Client: How does an antibody grip a patch crowded with acidic side chains, with tyrosines and an arginine among them? The target is a hypervirulence associated TUDOR domain-containing protein from Penicillium.

Target: MSDNEVTDKHGNVINYGDYVSTKIRGGTHEGRVEEVITDLQRAEEVGVKNPPKIRFENKDGKMVAHNPGTLEVDETE

Starting Fv: VH: QVQLLQGGAGLLKPSETLSLTCAVYGGSLRGYLWSWIRQPPGKGLEWIGEIFSSGTTKYNPSLESRISISVDTSKNQVFLRVRFVTAADTAVYFCSGANARTKNIGGFDIWGQGTMVTVSS VL: DIVMTQSPLSLPVTPGEPASISCRSSQSLQRSNGNSLLVWYLQKPGQAPHLLIYLASKRFSGVPGRFSGSGSGTDFTLKISRVEVEDVGVYYCMQSLQRPLTFGQGTKLEIK

Predicted structure:
């Protein structure tokens, strides 16, 4: 599979280990990127639909997956 | 407050499997990125690989074919295995942690005490 | 892999005097937001390394103010304004921009 970069809402590349956030209904999901999912087989294995998806553990301990274009990469503060 | 206590150790013969443990006290495995780092006697530091509490890993490509890192969340422990050791694997092995749930990018802010592993020639 | 190169490798100092350690990376460590993902550690004799500086210039909690980091991109410096006997050990820089994580060779600071 071709290895393509995926970008956040501002055009920043999203990499493994980046800290990301997004607004959701009633709050915010945020965490460290554990996987950038671009391939259909991998998406099926982890139970997400319509790659690409960015998978991370939210502050509440739940694994979540979001569209790259909804995320904001943040490294500090 | 979080402390890491390492176990496993000792003298190995070539081709044996190195197995090390890192027990986490005073906190949870969750929310940290756990790493193994080694240091041959009198030499510098080499990153071996890392694991999230979810089981997601990344390995140093130079070692990837021979290593596995795992977690047991019920025991609050992180493990390292290195297969087919040689004298080149003689080193002090450290486990370490970096906070993964904060926007503040730190390095490894938690370290185990180190475990000396000697592979005989 | 990103190669990290430190100089000097050995740094004898007299207590009370300043010290300066250089670290260079084979490629820029700077993210688009301007931060450089460069970390400094000290390994005191017989101990594990401990964190001094992250993001090139930010002191970790509890690190004395005599330690400061500077630089961006590919060239970084750790300075100790007045060396104390407790500062002896080996200093390492590390890049955290990409995997594998890589360290400099170390700089041994010792009392002359």
């Amino acid at each position: 599979m071709s290895d393509n970069e995926v970008t956040d809402k501002h055009g920043n590349v999203i990499n493994y280990g980046d800290y990301v956030s997004t607004k959701i209904r009633g709050g915010t999901h945020e965490g460290r990127v554990e996987e950038v999912i671009t391939d259909l087989q991998r998406a099926e294995e982890v139970g997400v639909k319509n790659p690409p998806k960015i998978r991370f553990e939210n502050k509440d301990g739940k694994m979540v997956a979001h569209n790259p274009g909804t995320l904001e990469v943040d490294e500090t503060e | 407050q979080v402390q890491l206590l390492q176990g496993g150790a000792g003298l190995l013969k070539p081709s044996e499997t190195l197995s090390l443990t890192c027990a986490v006290y005073g906190g949870s495995l969750r929310g940290y990125l756990w790493s193994w780092i080694r240091q041959p006697p009198g030499k510098g530091l080499e990153w071996i690989g890392e694991i999230f509490s979810s089981g997601t890993t990344k390995y140093n490509p130079s070692l990837e074919s021979r290593i596995s890192i795992s977690v047991d969340t019920s025991k609050n422990q992180v493990f390292l295995r290195v297969r087919f050791v040689t004298a080149a694997d003689t080193a002090v092995y450290f486990c370490s942690g970096a906070n993964a749930r904060t926007k503040n990018i730190g390095g490894f802010d938690i370290w185990g005490q180190g475990t000396m592993v000697t592979v005989s020639s | 892999d990103i190669v990290m190169t430190q100089s000097p490798l050995s740094l004898p100092v007299t207590p009370g005097e300043p010290a300066s350690i250089s670290c260079r990376s084979s490629q820029s460590l700077q993210r688009s937001n301007g931060n450089s993902l460069l970390v400094w550690y000290l390994q005191k004799p017989g101990q594990a390394p401990h964190l001094l500086i992250y993001l090139a210039s930010k002191r970790f909690s509890g690190v004395p103010g005599r330690f400061s980091g500077s630089g961006s991109g590919t060239d970084f410096t750790l300075k100790i304004s007045r060396v104390e006997v407790e500062d002896v050990g080996v200093y390492y820089c590390m890049q955290s921009l990409q995997r594998p994580l890589t360290f400099g060779q170390g700089t041994k600071l010792e009392i002359k």

Consultant: Carboxylates give up water reluctantly, so covering them usually takes opposite charges or hydrogen bonds. All structures and binding outcomes here come from computation, not measurement. Numbering is sequential along each chain, and binder residues are marked VH or VL.

Client: Take VH S54R and K103S with VL S32Y. VH Ser54 hydrogen-bonds to target Glu34, and VH Lys103 pairs with target Asp74. Can this mutant out-bind the start?

Consultant: No, it is predicted to fall far short, with no reliable placement on the target. Removing two bonds to carboxylates may be why. The start remains the incumbent, our best so far.

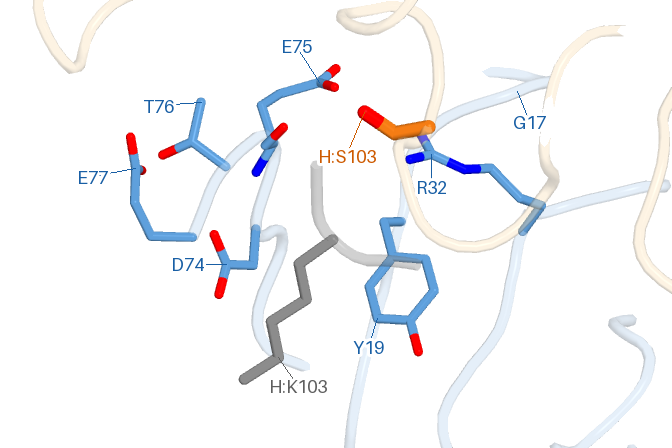
VH K103S overlaid on the earlier pose near target Tyr19 and Asp74, with the old side chain gray, the new orange and target residues blue. These views use one predicted model apiece and draw its polar contacts as dashes; the text counts only contacts that most of the models share.

Client: How would VH I105V with VL R31M and N35D change the interaction? All three sit by target Glu75, and VL Arg31 forms salt bridges with it and Asp18.

Consultant: It would weaken it greatly, the predictions say. No clear pose emerges, but removing a positive charge and adding a negative one probably suits these acids badly.

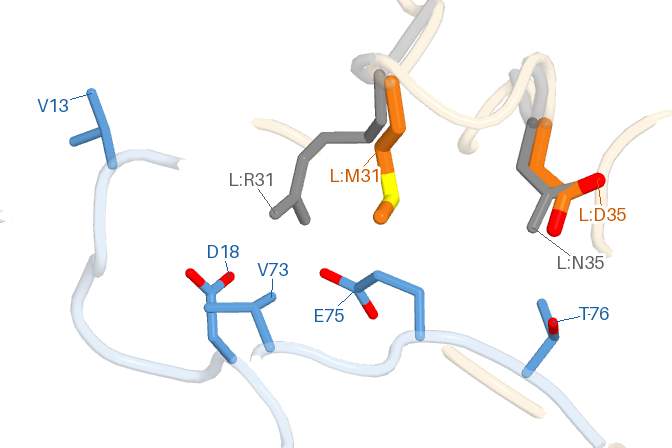
VL R31M and N35D overlaid on the earlier pose near target Asp18 and Glu75.

Client: Would VH F52L, K58R and A100E make the binder better? VH Phe52 lies against target Tyr16, Arg32 and Glu34; the lysine also meets Tyr16, and the alanine Arg32.

Consultant: Probably not; it looks far worse, and its placement is uncertain. Leucine may cover that surface less well than a flat ring, though any of the swaps could be responsible.

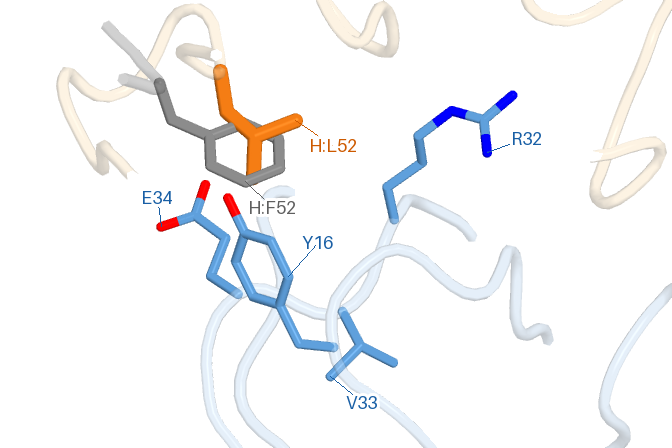
VH F52L beside target Tyr16, Arg32 and Glu34.

Client: With VH F52S and I105M plus VL L37Y, would binding suffer? These replace that same ring, the isoleucine on target Glu75 and a leucine without steady contact.

Consultant: Yes, predicted binding would suffer badly. There is no dependable pose, but little serine would presumably leave a gap where the ring sits.

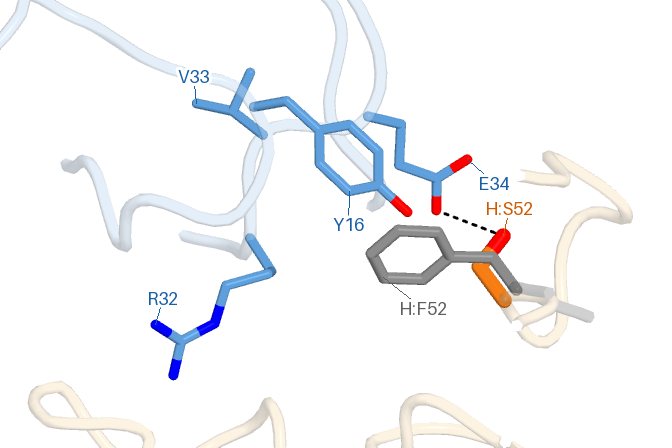
VH F52S near target Tyr16, Arg32 and Glu34.

Client: Is the binder improved by VH T102D with VL L55K and R99W? VH Thr102 makes a backbone hydrogen bond to target Arg32, and VL Arg99 rests on target Tyr16.

Consultant: It appears not; modelled binding worsens. Both contacts survive and VL Lys55 reaches target Glu77, but VL Arg31 loses its bridge to target Glu75. Another carboxylate may be unwelcome on this acidic face.

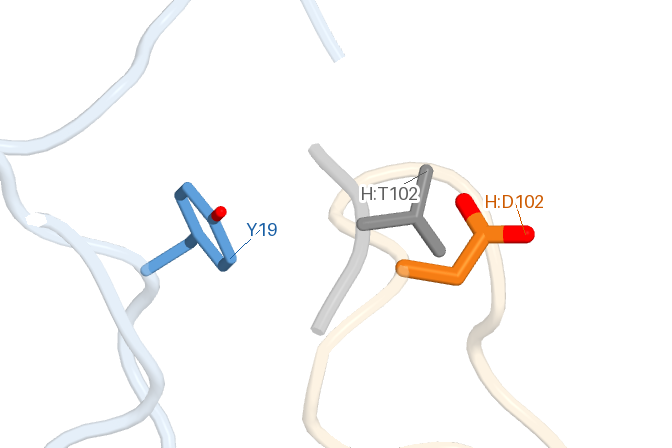
VH T102D near target Tyr19.

Client: VH Asn104 hydrogen-bonds to the backbone of target Glu77, and VH Ile105 touches target Glu75. Can a VH N104R, I105L mutant out-bind the incumbent?

Consultant: No, it is predicted to tie, so neither swap is kept. The arginine lies against target Glu77 without a salt bridge, and the leucine only grazes Arg32 and Glu77. Unpaired, the added charge seems to buy little.

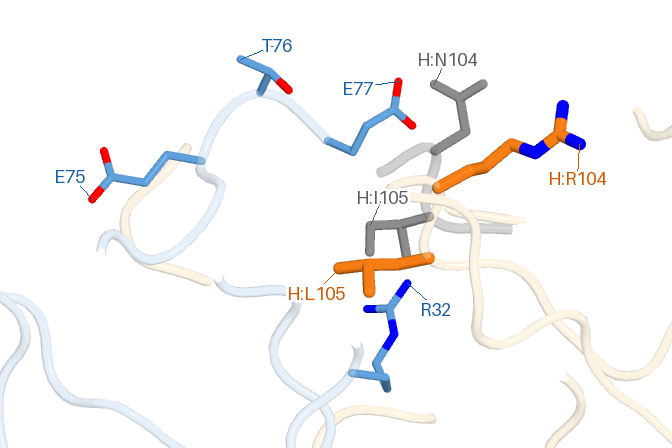
VH N104R and I105L near target Arg32, Glu75 and Glu77.

Client: What would VH R101F and I105L with VL R99Y do to the interaction? The old residues contact target Glu57, Glu75 and Tyr16 respectively, the first through a salt bridge.

Consultant: It is expected to weaken sharply, leaving no settled pose. Losing that bridge without compensation is one possible cause.

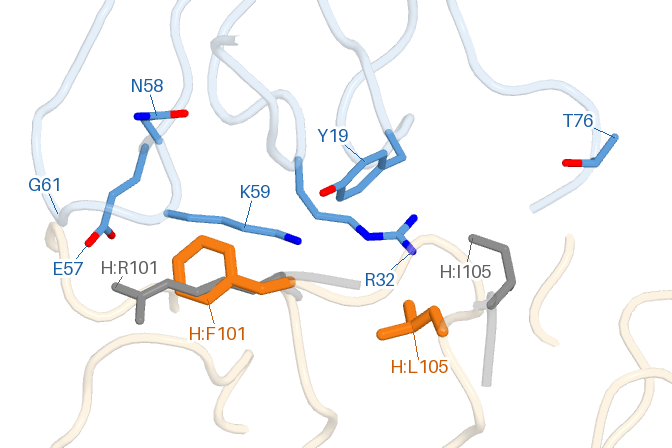
VH R101F and I105L near target Arg32, Glu57 and Lys59.

Client: Would VH R30T, L33F and F52M make a better binder? Besides the ring, these replace an arginine skimming target Glu57, Asp60 and Gly61, and a leucine skimming Tyr16.

Consultant: Probably not; it looks much worse and has no trustworthy placement. Methionine is hydrophobic too, so the ring's shape may matter, though the other swaps cloud that reading.

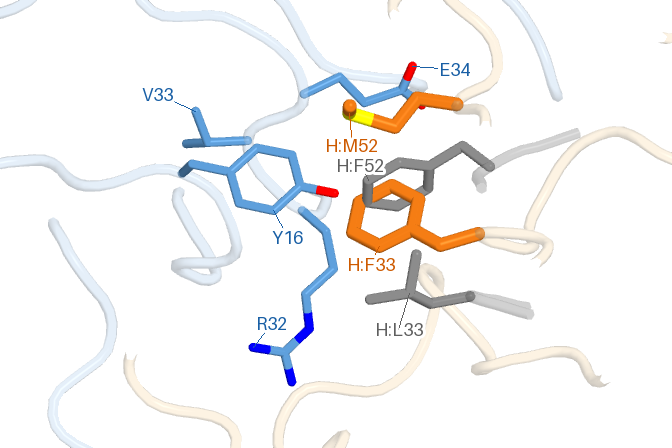
VH F52M and L33F beside target Tyr16 and Arg32.

Client: If VH R30Q, K58Y and K103Y were made, would binding suffer? The arginine is near target Glu57, while the lysines contact Tyr16 and Asp74 respectively.

Consultant: Yes, computed binding would suffer severely. The new contacts are uncertain, but three positive charges disappear opposite an acidic surface, a plausible cause.

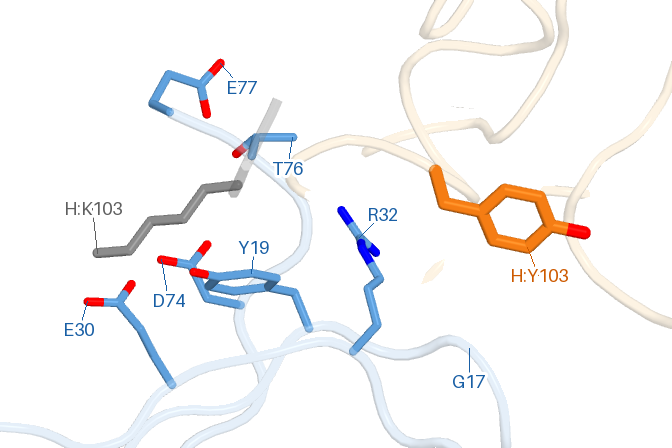
VH K103Y overlaid on the earlier pose near target Tyr19 and Asp74.

Client: Is it improved by VH E50I and F52V with VL N35S? VH Glu50 hydrogen-bonds to target Tyr16, which VH Phe52 also touches; the asparagine brushes target Glu75.

Consultant: It appears not; predicted binding worsens greatly, with no convincing pose. Target Tyr16 probably loses its polar and aromatic partners together.

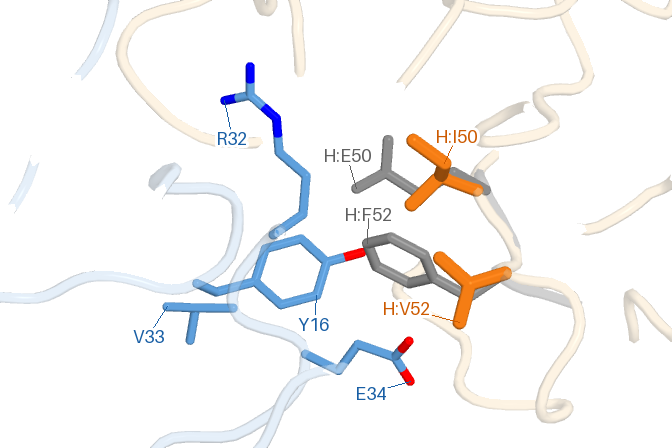
VH F52V and E50I overlaid on the earlier pose near target Tyr16 and Glu34.

Client: Can VH R101Y, I105L and G106R beat the incumbent? The arginine pairs with target Glu57, the isoleucine touches Glu75, and the glycine has no steady partner.

Consultant: Yes, by prediction they can, and this mutant becomes the incumbent. VH Tyr101 lies on target Lys59, VH Leu105 meets target Arg32, and VH Arg106 bridges to target Glu77. That new pair may offset the lost one. I105L also occurs in a tie and a heavy loss, so it is unlikely to explain the gain alone.

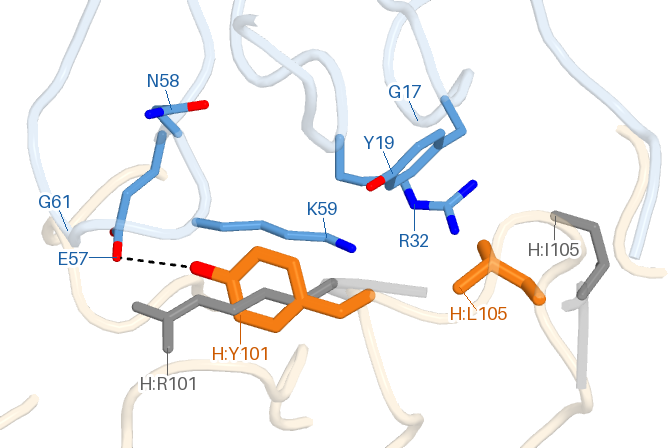
VH R101Y and I105L near target Arg32, Glu57 and Lys59.

Client: How would VH F52K and Y101V alter the interaction now? They remove the rings on target Tyr16 and Lys59.

Consultant: They would weaken it drastically in the predictions, leaving the pose unresolved. Besides the likely loss of packing, the lysine could repel target Arg32.

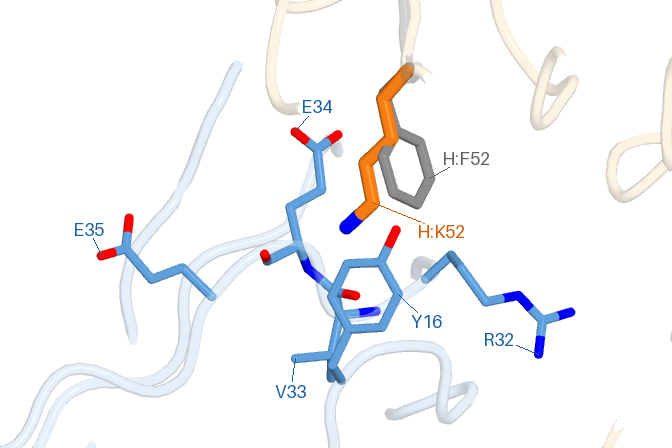
VH F52K overlaid on the earlier pose near target Tyr16, Arg32 and Glu34.

Client: Would VH Y101L with VL R99S help? The tyrosine contacts target Lys59, and the arginine Tyr16.

Consultant: Probably not; it looks worse. The leucine finds no steady partner and the serine hardly reaches target Tyr16. Both seem too short, and bonds gained elsewhere apparently do not compensate.

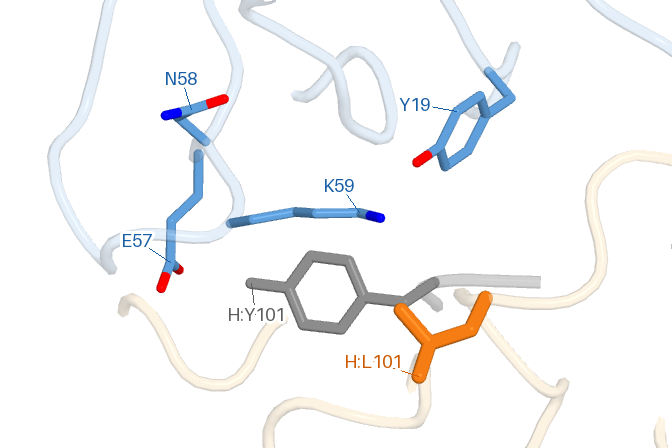
VH Y101L near target Tyr19 and Lys59.

Client: Would binding suffer with VH R30Q and R106M plus VL N35E? In the incumbent, those arginines pair with target Glu57 and Glu77, and the asparagine grazes Glu75.

Consultant: Yes, it is expected to suffer. VL Glu35 gains a hydrogen bond to target Thr76, but both salt bridges vanish, which probably costs more.

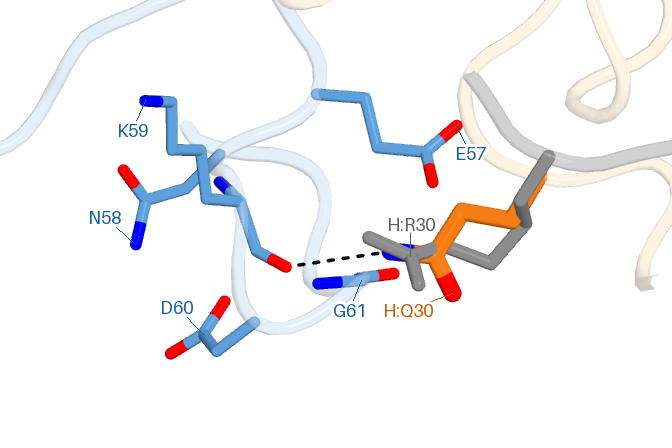
VH R30Q near target Glu57 and Gly61.

Client: Is the incumbent improved by VH K103P, N104D and R106P? The lysine and arginine bridge to target Asp74 and Glu77, and the asparagine now bonds to the backbone of Glu75.

Consultant: It appears not; modelled binding declines. VH Pro103 still touches target Tyr19 and Asp74, but the other two disengage, and VL Arg31 loses its bridge to target Glu75. Lost charge pairing is the likely reason.

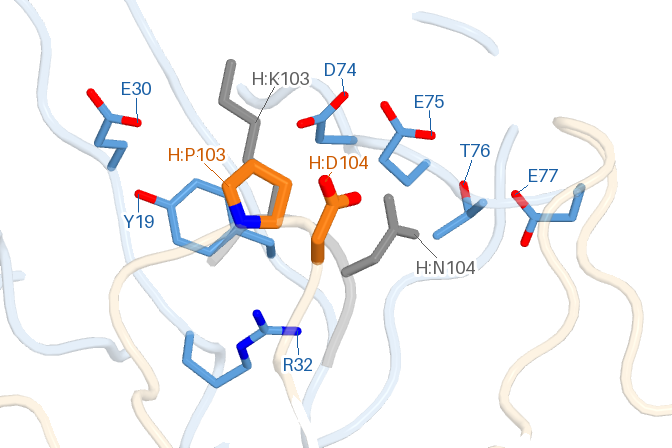
VH K103P and N104D near target Tyr19, Asp74 and Glu75.

Client: Can VH T102N with N104L out-bind the incumbent? The threonine holds target Arg32 through a backbone bond, while the asparagine contacts Glu75 and Glu77.

Consultant: Yes, it is predicted to, and both swaps carry forward. The bond to target Arg32 persists, and VH Leu104 rests against target Glu77. VH Arg106 gains a bridge to target Asp18, which may outweigh its new closeness to the target's like-charged Arg32.

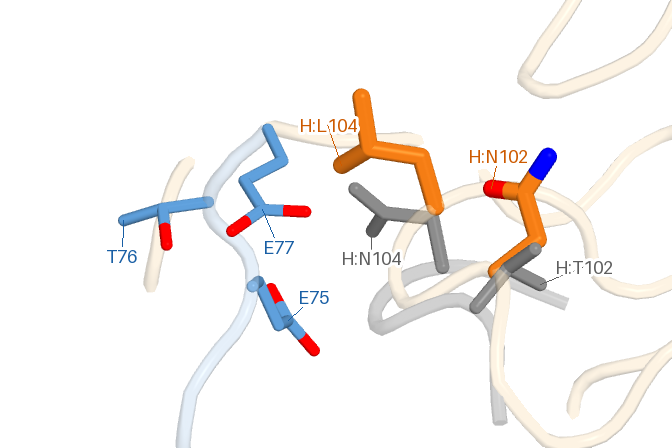
VH N104L and T102N near target Glu75, Thr76 and Glu77.

Client: How would VH L33I and N99R with VL F60Y change the interaction? The leucine skims target Tyr16, the asparagine skims Arg32, and the phenylalanine has no steady contact.

Consultant: They would strengthen it, by prediction, giving a new incumbent. Only VH Ile33 holds a steady contact, against target Arg32. VH Ala100 loses a backbone bond there, but VH Tyr101 gains packing against target Tyr19 and Gly31 and a bond to the backbone of Glu57. The benefit may partly come from the loop resettling.

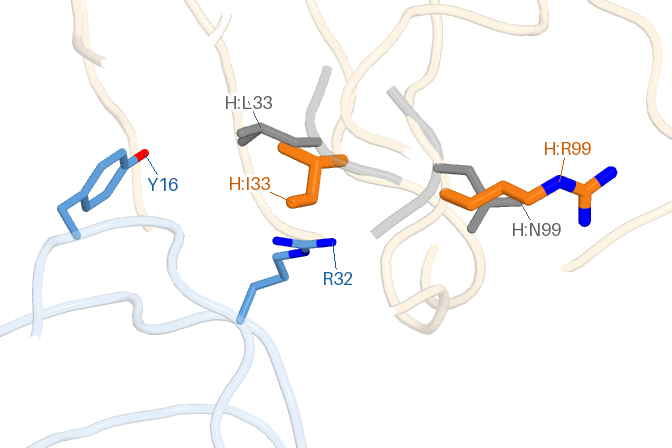
VH L33I and N99R with target Tyr16 and Arg32.

Client: Which design comes out best overall?

Consultant: This one, predicted to bind far better than the start, with a confidently modelled interface. It carries VH L33I, N99R, R101Y, T102N, N104L, I105L and G106R, plus VL F60Y.

Final Fv: VH: QVQLLQGGAGLLKPSETLSLTCAVYGGSLRGYIWSWIRQPPGKGLEWIGEIFSSGTTKYNPSLESRISISVDTSKNQVFLRVRFVTAADTAVYFCSGARAYNKLLRGFDIWGQGTMVTVSS VL: DIVMTQSPLSLPVTPGEPASISCRSSQSLQRSNGNSLLVWYLQKPGQAPHLLIYLASKRYSGVPGRFSGSGSGTDFTLKISRVEVEDVGVYYCMQSLQRPLTFGQGTKLEIK

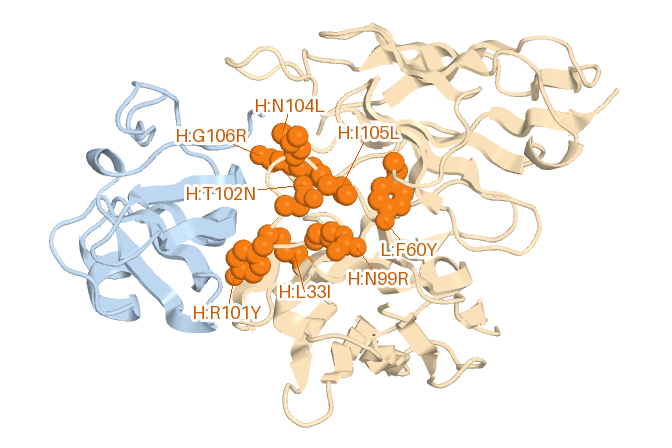
The final complex, with the target pale blue, the binder pale orange and side chains that differ from the start as orange spheres.

Client: So what does this target want?

Consultant: The predictions favor positive side chains placed to pair with its acids: VH Arg30 with target Glu57, VH Lys103 with target Asp74, VL Lys58 with target Glu77, and both VH Arg106 and VL Arg31 with target Asp18 and Glu75.

They also favor two rings, VH Phe52 against target Tyr16 and Arg32, and VH Tyr101 against target Tyr19 and Lys59. Around them, keep the hydrogen bonds from VH Glu50 to target Tyr16, from VH Ser54 and Thr56 to target Glu34, and from the backbone at VH 102 and 103 to target Arg32. Aliphatic side chains fit at VH 33 and 104.

They disfavor replacing those rings, stripping paired positive charges or adding carboxylates near the target's acids. Since the swaps always come in groups, each position's share remains an inference.